Side-chain edits in a minibinder against Thioesterase III

The target is Thioesterase III: MSLSSVQLRVRGYHLDGYGHVNNARYLEFMEEGRWAFFDEHPSLMKELHDAGRAFVVVNLNIDYRAAAVQGDDLVIMTGIVEVGERSAICHHQIRRKDGQLVAKADLTFVLLDIRANKASPIEGHVRDTLASLTVEKSVFAD

The starting minibinder is: GKPVRVENTATLTKGGKERKIIMVQELDENGKLTKLNLPADPDDADATMARLFEGLDDNPDMSFAQFFAFFAQVADLFDDIKVEQRVEPLN

Predicted starting complex, target first:
Amino acid sequence: MSLSSVQLRVRGYHLDGYGHVNNARYLEFMEEGRWAFFDEHPSLMKELHDAGRAFVVVNLNIDYRAAAVQGDDLVIMTGIVEVGERSAICHHQIRRKDGQLVAKADLTFVLLDIRANKASPIEGHVRDTLASLTVEKSVFAD
Amino acid sequence: GKPVRVENTATLTKGGKERKIIMVQELDENGKLTKLNLPADPDDADATMARLFEGLDDNPDMSFAQFFAFFAQVADLFDDIKVEQRVEPLN
């Protein structure tokens, strides 16, 4: 499955003092989207764990386009949009169910070799799996 | 107000090696955050830098005072820390 989709309803505990979803919550919603995405690929995650490697985010670009409020139904879409030699880009879009874009983000991640404490190349079966899951940004309904 | 770009930079020195963390925020005329960027070099990634980025993205609305306080809390990890801010109109 090349995209994950997580649905949630905004509750009062998501809000800042102005009645809008706190900006940090959008990052948490995106993280839930990444969990949902990788939960569909447990053998990949086990392979990385057994090799002592972990995905870590090293670059973050977020556009906050509209405020969400209590009672809004949001859809968080997550997918891989690029796989380079040493890094990959995960894309998120958060929309209301009527299609309005609330936020979007590009997150660059690397495979950290935990023992060496440095980024390692994306190659082999890990690379093939990420490449097979890669989609164009147009599938997010830009 | 006017839309602005805020660039908060921490220059971190450890063992003679200097690294930078840059937090870029774009704010609209009402002071609302419209864009957040945490640029980094993937080739310079390690566990310490990853944890620092996690701490910064926990508070995307971080003020300069909060940015300064954040690095004061981790000062033990480094030989030296220099924190500075640049604010300019959005072009």

All structures and binding outcomes described here are computed predictions, not measurements.

1. K35V/P42Y is predicted to impair binding severely relative to the starting design, which serves as the reference until a variant surpasses it. In the reference, K35 on the binder's third strand forms a salt bridge with target D63, and binder loop residue P42 rests against target V58. Valine cannot pair with a carboxylate, and tyrosine replaces a compact, rigid residue with a bulky one. The variant has no reliable modelled pose, and either edit could be responsible.

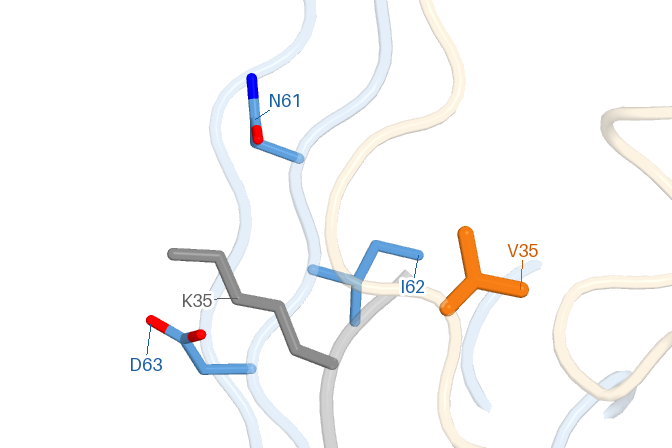
K35V overlaid on the reference pose near target N61, I62 and D63, with the old side chain gray, the new one orange and target residues blue. Only one of the repeated predictions is pictured each time, with dashes for its possible hydrogen bonds; the text counts only contacts that most of the models share.

2. D46Y/F53L brings a large predicted loss. Binder D46, in the loop before the first helix, normally lies against target N117, while F53 on that helix meets target V58. The edits enlarge the loop residue and remove the helix's aromatic ring. Crowding at one site or poorer hydrophobic coverage at the other is plausible, but the variant cannot be placed with confidence.

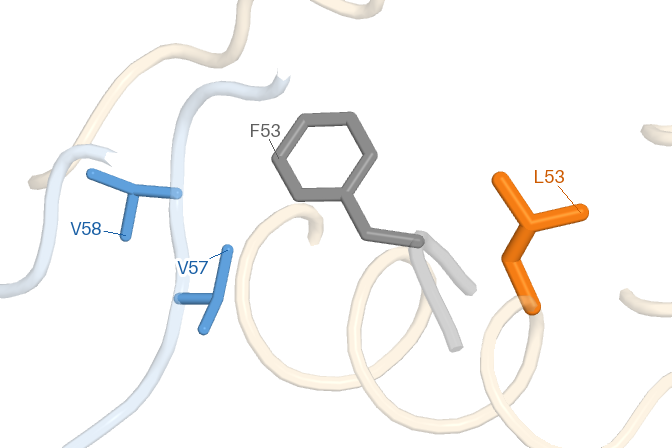
F53L overlaid on the reference pose, with target V57 and V58.

3. D57L/P60A leaves predicted binding about the same. On the binder's first helix, D57 only grazes target L27 and L60, whereas leucine settles against target V57 and L60. In the following loop, P60 touches target N23, A24 and L27, of which alanine keeps only L27. The salt bridge from binder K35 to target D63 also disappears. Gains and losses may cancel, and neither edit is kept.

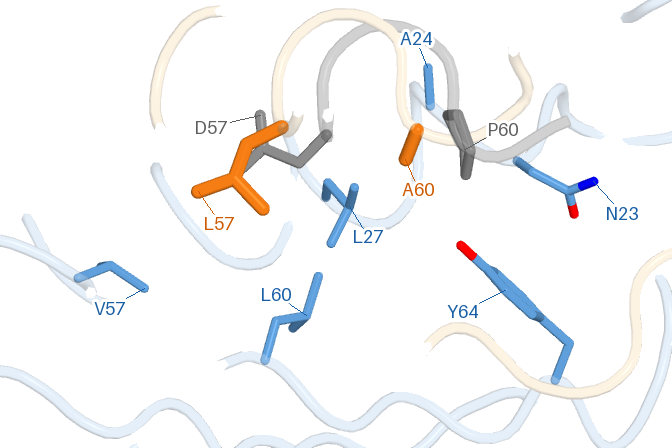
D57L and P60A among target N23, A24, L27, V57, L60 and Y64.

4. A47G is computed to be highly unfavorable. A47, near the start of the binder's first helix, makes a backbone hydrogen bond to target N117, and with glycine no dependable pose emerges. Glycine has the backbone atoms needed for that bond, so the effect is probably indirect: its flexibility may loosen the helical turn that positions them.

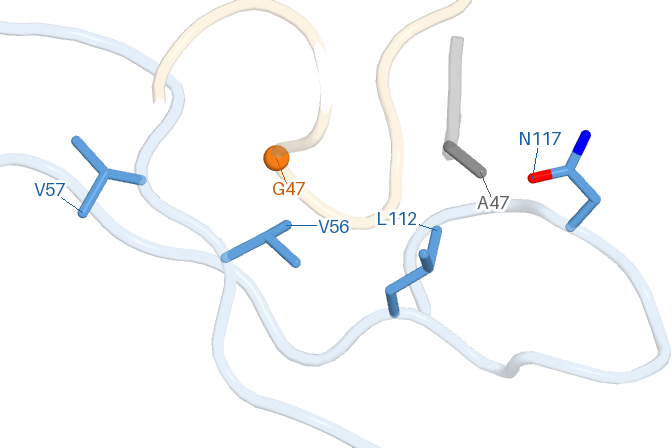
A47G overlaid on the reference pose, with target V56, V57, L112 and N117.

5. L36V/L38F is expected to be a much weaker binder. These leucines on the binder's third strand pair through backbone hydrogen bonds with target I62 and L60, respectively, and pack against the same residues. In the variant the binder shifts, and neither new residue holds a steady contact. Binder N37 also loses its bond to the target L60 backbone, and binder P42 leaves target V58. Strand pairing appears to depend on side-chain fit, although the two edits cannot be separated.

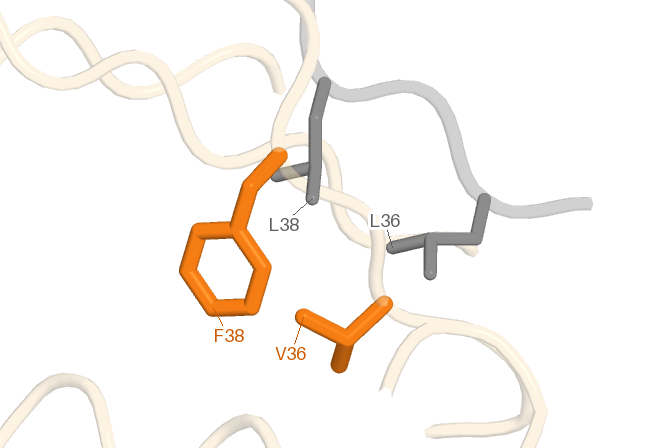
L36V and L38F, with the old binder overlaid on the new pose and no target residue close enough to draw.

6. K35N/N37D is predicted to weaken binding greatly. In the reference, binder K35 pairs with target D63, and binder N37 hydrogen bonds to the backbone of target L60 while lying against target N61. The edits remove a positive charge and add a negative one opposite a target strand that already carries an acid. Aspartate also lacks asparagine's donor amide. These explanations are inferences, since the variant has no trustworthy pose.

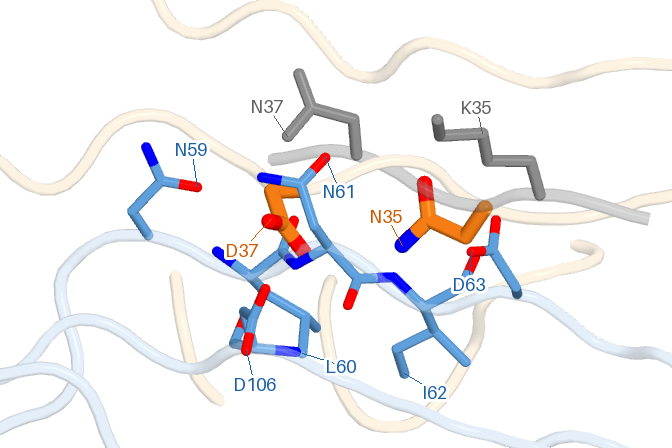
K35N and N37D overlaid on the reference pose, with target N59 through D63 and D106.

7. T34Y/L38F gives a large predicted loss. The backbone hydrogen bonds from binder T34 to target Y64 and from binder L38 to target L60 both vanish. The new tyrosine merely brushes target Y64, and the phenylalanine target V58 and N59. Binder L33 leaves target N23 and Y64, and the K35 salt bridge breaks, although binder F53 gains a contact with target V57. One or both rings may be too bulky for the strands to lie together.

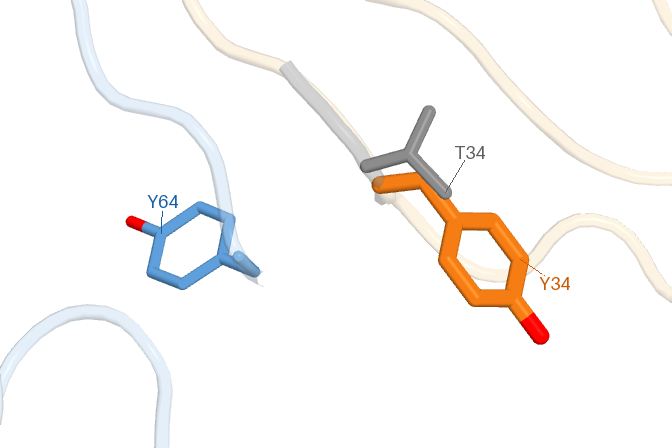
T34Y beside target Y64.

8. D61H is computed to be strongly unfavorable. Binder D61, in the loop after the first helix, hydrogen bonds to and rests against N23 on a target helix. A short carboxylate is a natural acceptor for that amide, and the histidine ring may fit the site poorly in this design. No confident placement is available to show how.

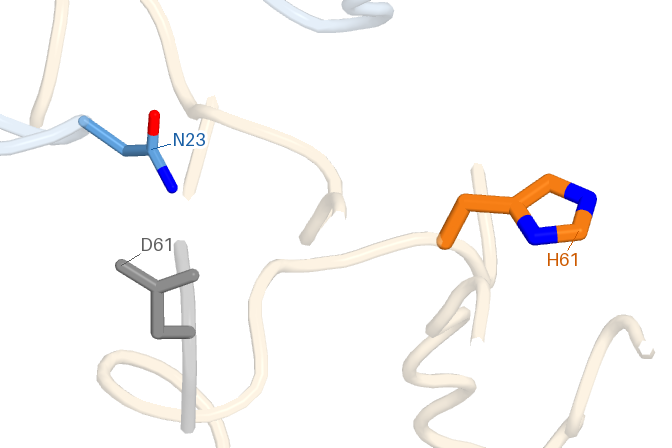
D61H overlaid on the reference pose, with target N23.

9. K32M/D46L is predicted to impair binding sharply. Both positions are in binder loops: K32 scarcely reaches target A67, while D46 sits against target N117. Each edit trades a charge for a hydrophobic side chain, and the variant finds no well-defined pose. Leucine may be a poor neighbor for the target's polar amide, but its effect is not isolated.

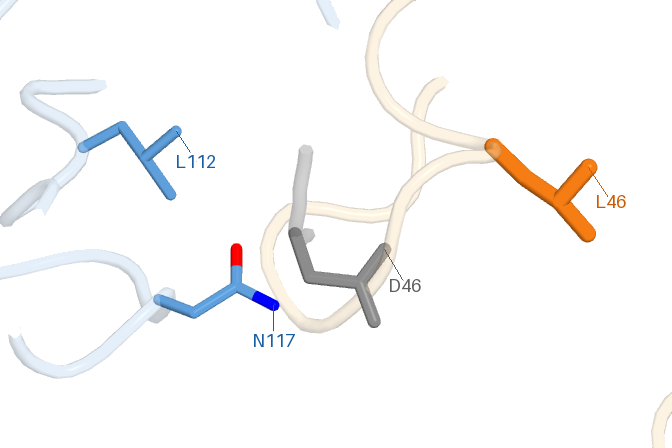
D46L overlaid on the reference pose, with target L112 and N117.

10. A40V is predicted to improve binding. On the binder's third strand, A40 only skims target V58 and N59. Valine packs against V58 and forms a backbone hydrogen bond with it, extending the strand pairing. Binder F53 gains contact with target V57, while binder P42 gives up target V58. A larger nonpolar side chain probably helps hold this end of the strand against the hydrophobic target residue. The variant becomes the reference.

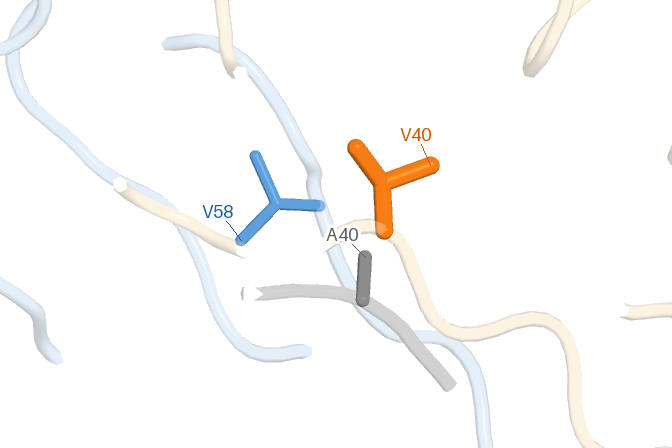
A40V beside target V58.

11. L38F/D46L is expected to be a far weaker binder than the new reference. The edits affect binder L38, whose backbone pairs with target L60, and binder D46, which lies against target N117, and no reliable pose results. Both have already appeared in large predicted losses with other partners. That casts suspicion on the ring at 38 and the hydrophobe at 46, though neither is tested alone.

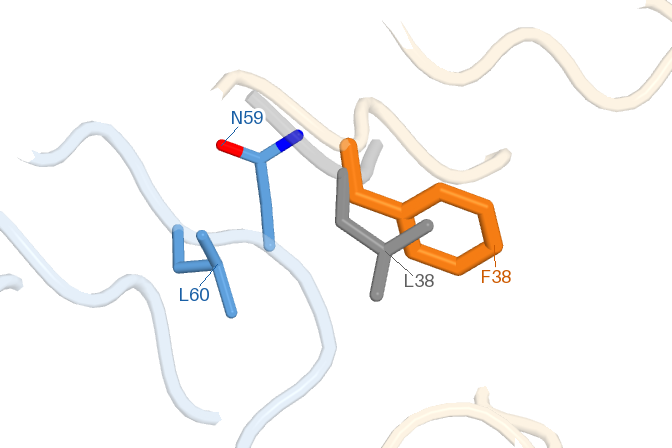
L38F with target N59 and L60.

12. K32R/F53I is computed to be very unfavorable. Binder F53 spans target V57, V58, N59 and L60 in the reference, but isoleucine keeps no lasting contact. Arginine at 32 exchanges a glancing touch on target A67 for a salt bridge with target D16. Meanwhile binder D46 loses target N117, and binder D61 loses target N23. The broad ring may be needed to seat the helix, or the new salt bridge may draw the binder out of position.

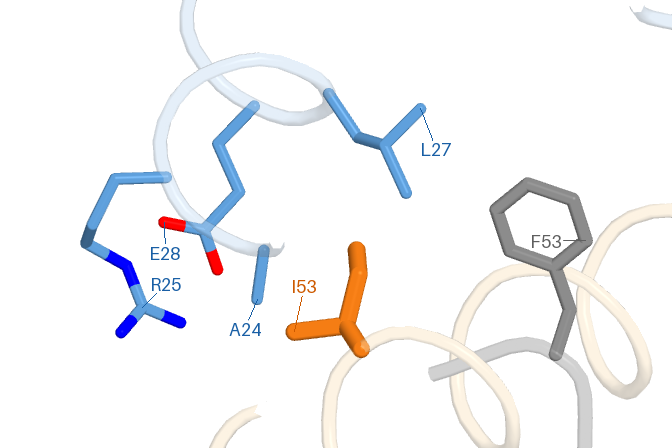
F53I, with the old binder overlaid on the new pose and target A24, R25, L27 and E28 drawn.

13. V40M/D57A yields a predicted gain. Methionine preserves valine's backbone hydrogen bond and packing with target V58, and alanine, like aspartate, only just reaches target L27 and L60. The contacts therefore do not explain the result. One possibility is that removing a charge beside these leucines lowers the cost of excluding water. Both edits pass into the reference.

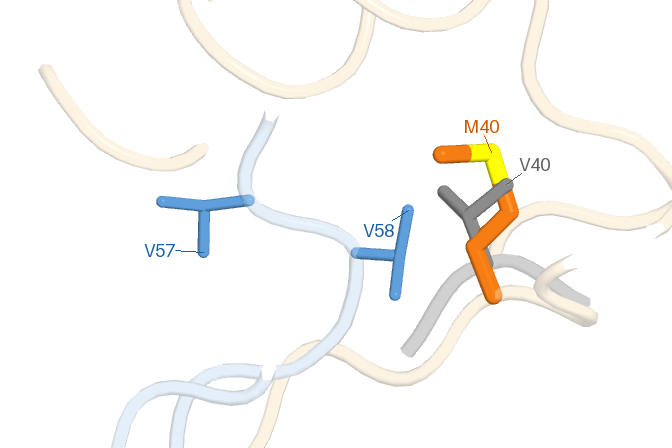
V40M with target V57 and V58.

14. P39S/D58R is predicted to strengthen binding. Before and after, binder strand position 39 lightly touches target V58 and N59, and helix position 58 lightly touches target A24, so no new contact at either site accounts for the change. Replacing proline may let the strand adopt a more regular shape, and reversing the charge at 58 may suit the surrounding surface. Neither edit can be credited alone, and the variant becomes the reference.

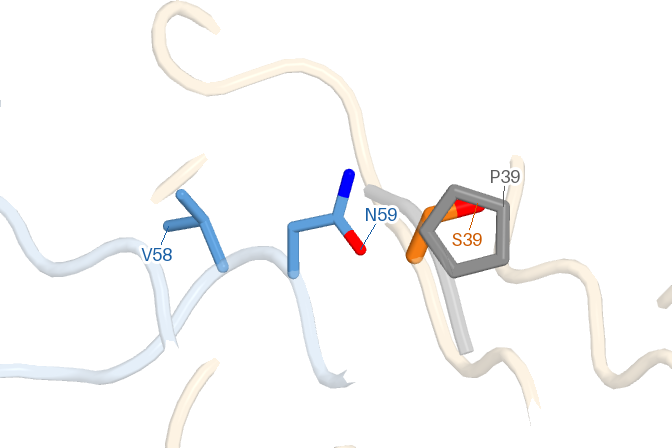
P39S with target V58 and N59.

15. R58K makes no appreciable difference to predicted binding. Lysine keeps both the positive charge on the binder helix and the marginal contact with target A24. Arginine's guanidinium group thus seems to have no special role here, and the reference retains R58.

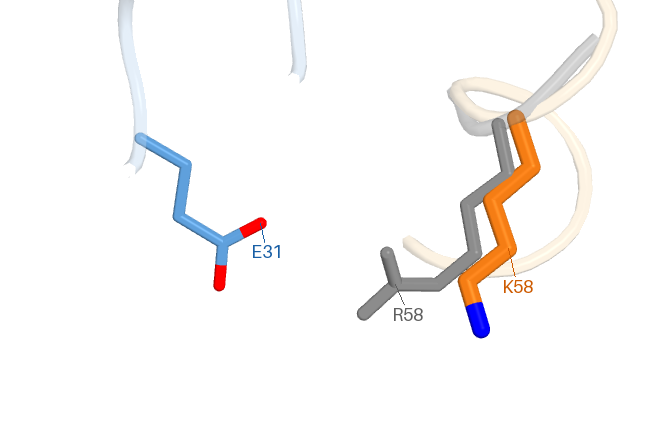
R58K with target E31.

16. L38I/M62F is computed to be neutral. Isoleucine maintains the backbone hydrogen bond to target L60, which suggests that binder position 38 accepts an aliphatic side chain of leucine's size. Binder loop position 62 has no persistent target contact as either methionine or phenylalanine. The reference stands.

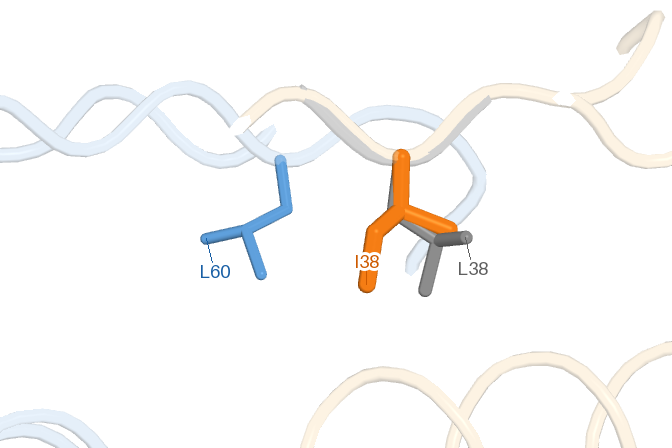
L38I beside target L60.

17. M40V is expected to bind about as well as the reference. Valine keeps the backbone hydrogen bond with target V58, though here it lacks methionine's packing on that residue. The shared backbone pairing therefore looks more important than side-chain length. The result also hints that D57A supplies the predicted gain in variant 13, although the background now differs. M40 stays.

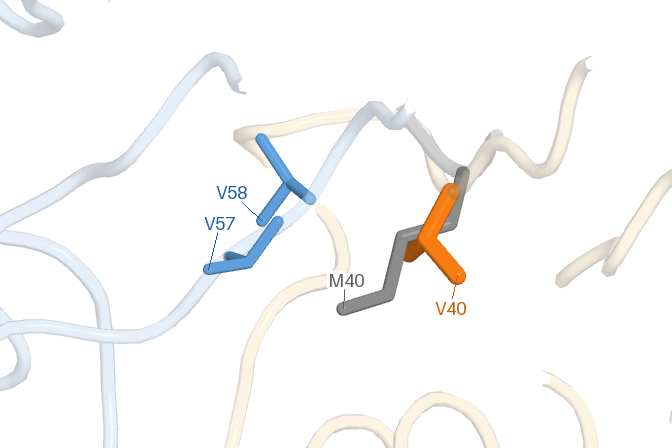
M40V with target V57 and V58.

18. N37H/D46T leaves predicted binding essentially unchanged. In the reference, binder N37 hydrogen bonds to target N59, N61 and the L60 backbone. Histidine loses the bond to N59 but keeps the others, along with the packing on N61. Threonine at binder position 46 rests against target N117 as aspartate does. Both sites seem to accept another polar residue that preserves the main contacts. Neither edit is carried forward.

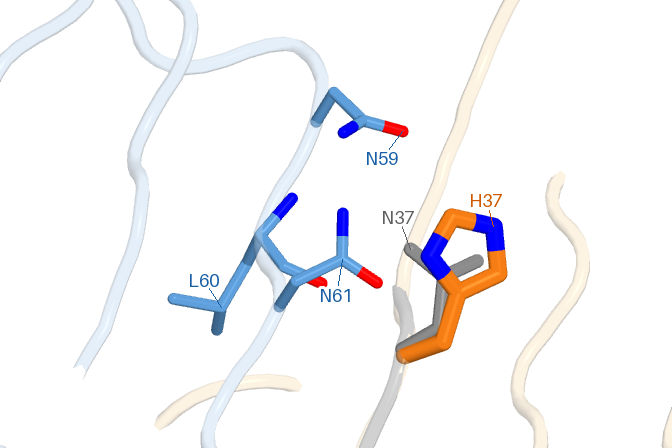
N37H with target N59, L60 and N61.

19. R58K/D61R gives neither a predicted gain nor a loss. Lysine at binder position 58 again grazes target A24, and arginine at 61 lies against target N23 without aspartate's hydrogen bond. That bond and the negative charge thus appear dispensable in this design. The contrast with D61H could reflect arginine's flexibility or a reference that now tolerates more change. The reference is retained.

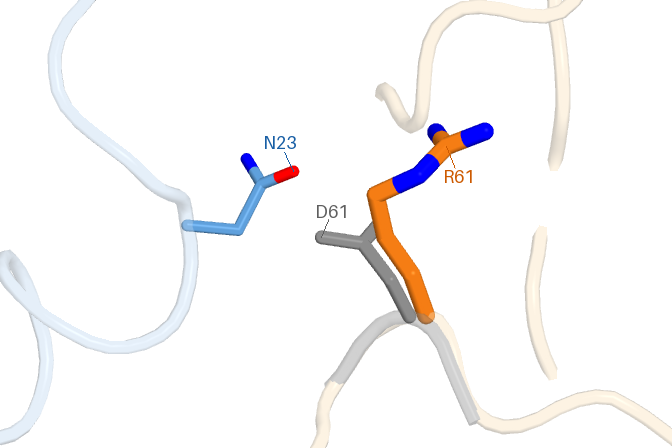
D61R beside target N23.

The best design overall is variant 14, which carries P39S/A40M/D57A/D58R relative to the start and is predicted to bind far more strongly. Its sequence is: GKPVRVENTATLTKGGKERKIIMVQELDENGKLTKLNLSMDPDDADATMARLFEGLARNPDMSFAQFFAFFAQVADLFDDIKVEQRVEPLN

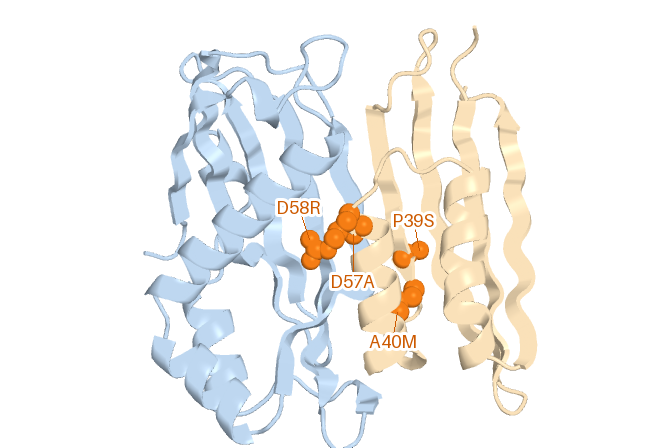
The final complex, with the target pale blue, the binder pale orange and the side chains that differ from the start shown as orange spheres.

The predictions favor a binder that lays a strand alongside target V58 through Y64. Binder positions 34, 36, 38 and 40 carry the backbone pairing, with target Y64, I62, L60 and V58, respectively. The favored side chains are threonine at 34, leucine at 36, leucine or isoleucine at 38, and valine or methionine rather than alanine at 40. Between them, polar residues meet polar partners: lysine at 35 faces target D63, and asparagine or histidine at 37 bonds to target N61 and the L60 backbone.

Around that strand, the models favor binder F53 spread over target V57 through L60, A50 against target V56, and A47 with a small polar neighbor at 46 beside target N117. Binder loop residues L33, P60 and D61 cover the target helix around N23, with arginine also tolerated at 61. Alanine is favored over aspartate at binder position 57, and serine at 39 together with a positive residue at 58, although these preferences come from paired edits and involve little direct contact.

The clearest things to avoid are glycine at binder position 47 and histidine at 61, each a large predicted loss by itself in the starting design. Paired edits also argue, less decisively, against aromatic rings at 34 or 38, large hydrophobic residues at 46, aliphatic replacements for F53, and removal of the positive charge at 35.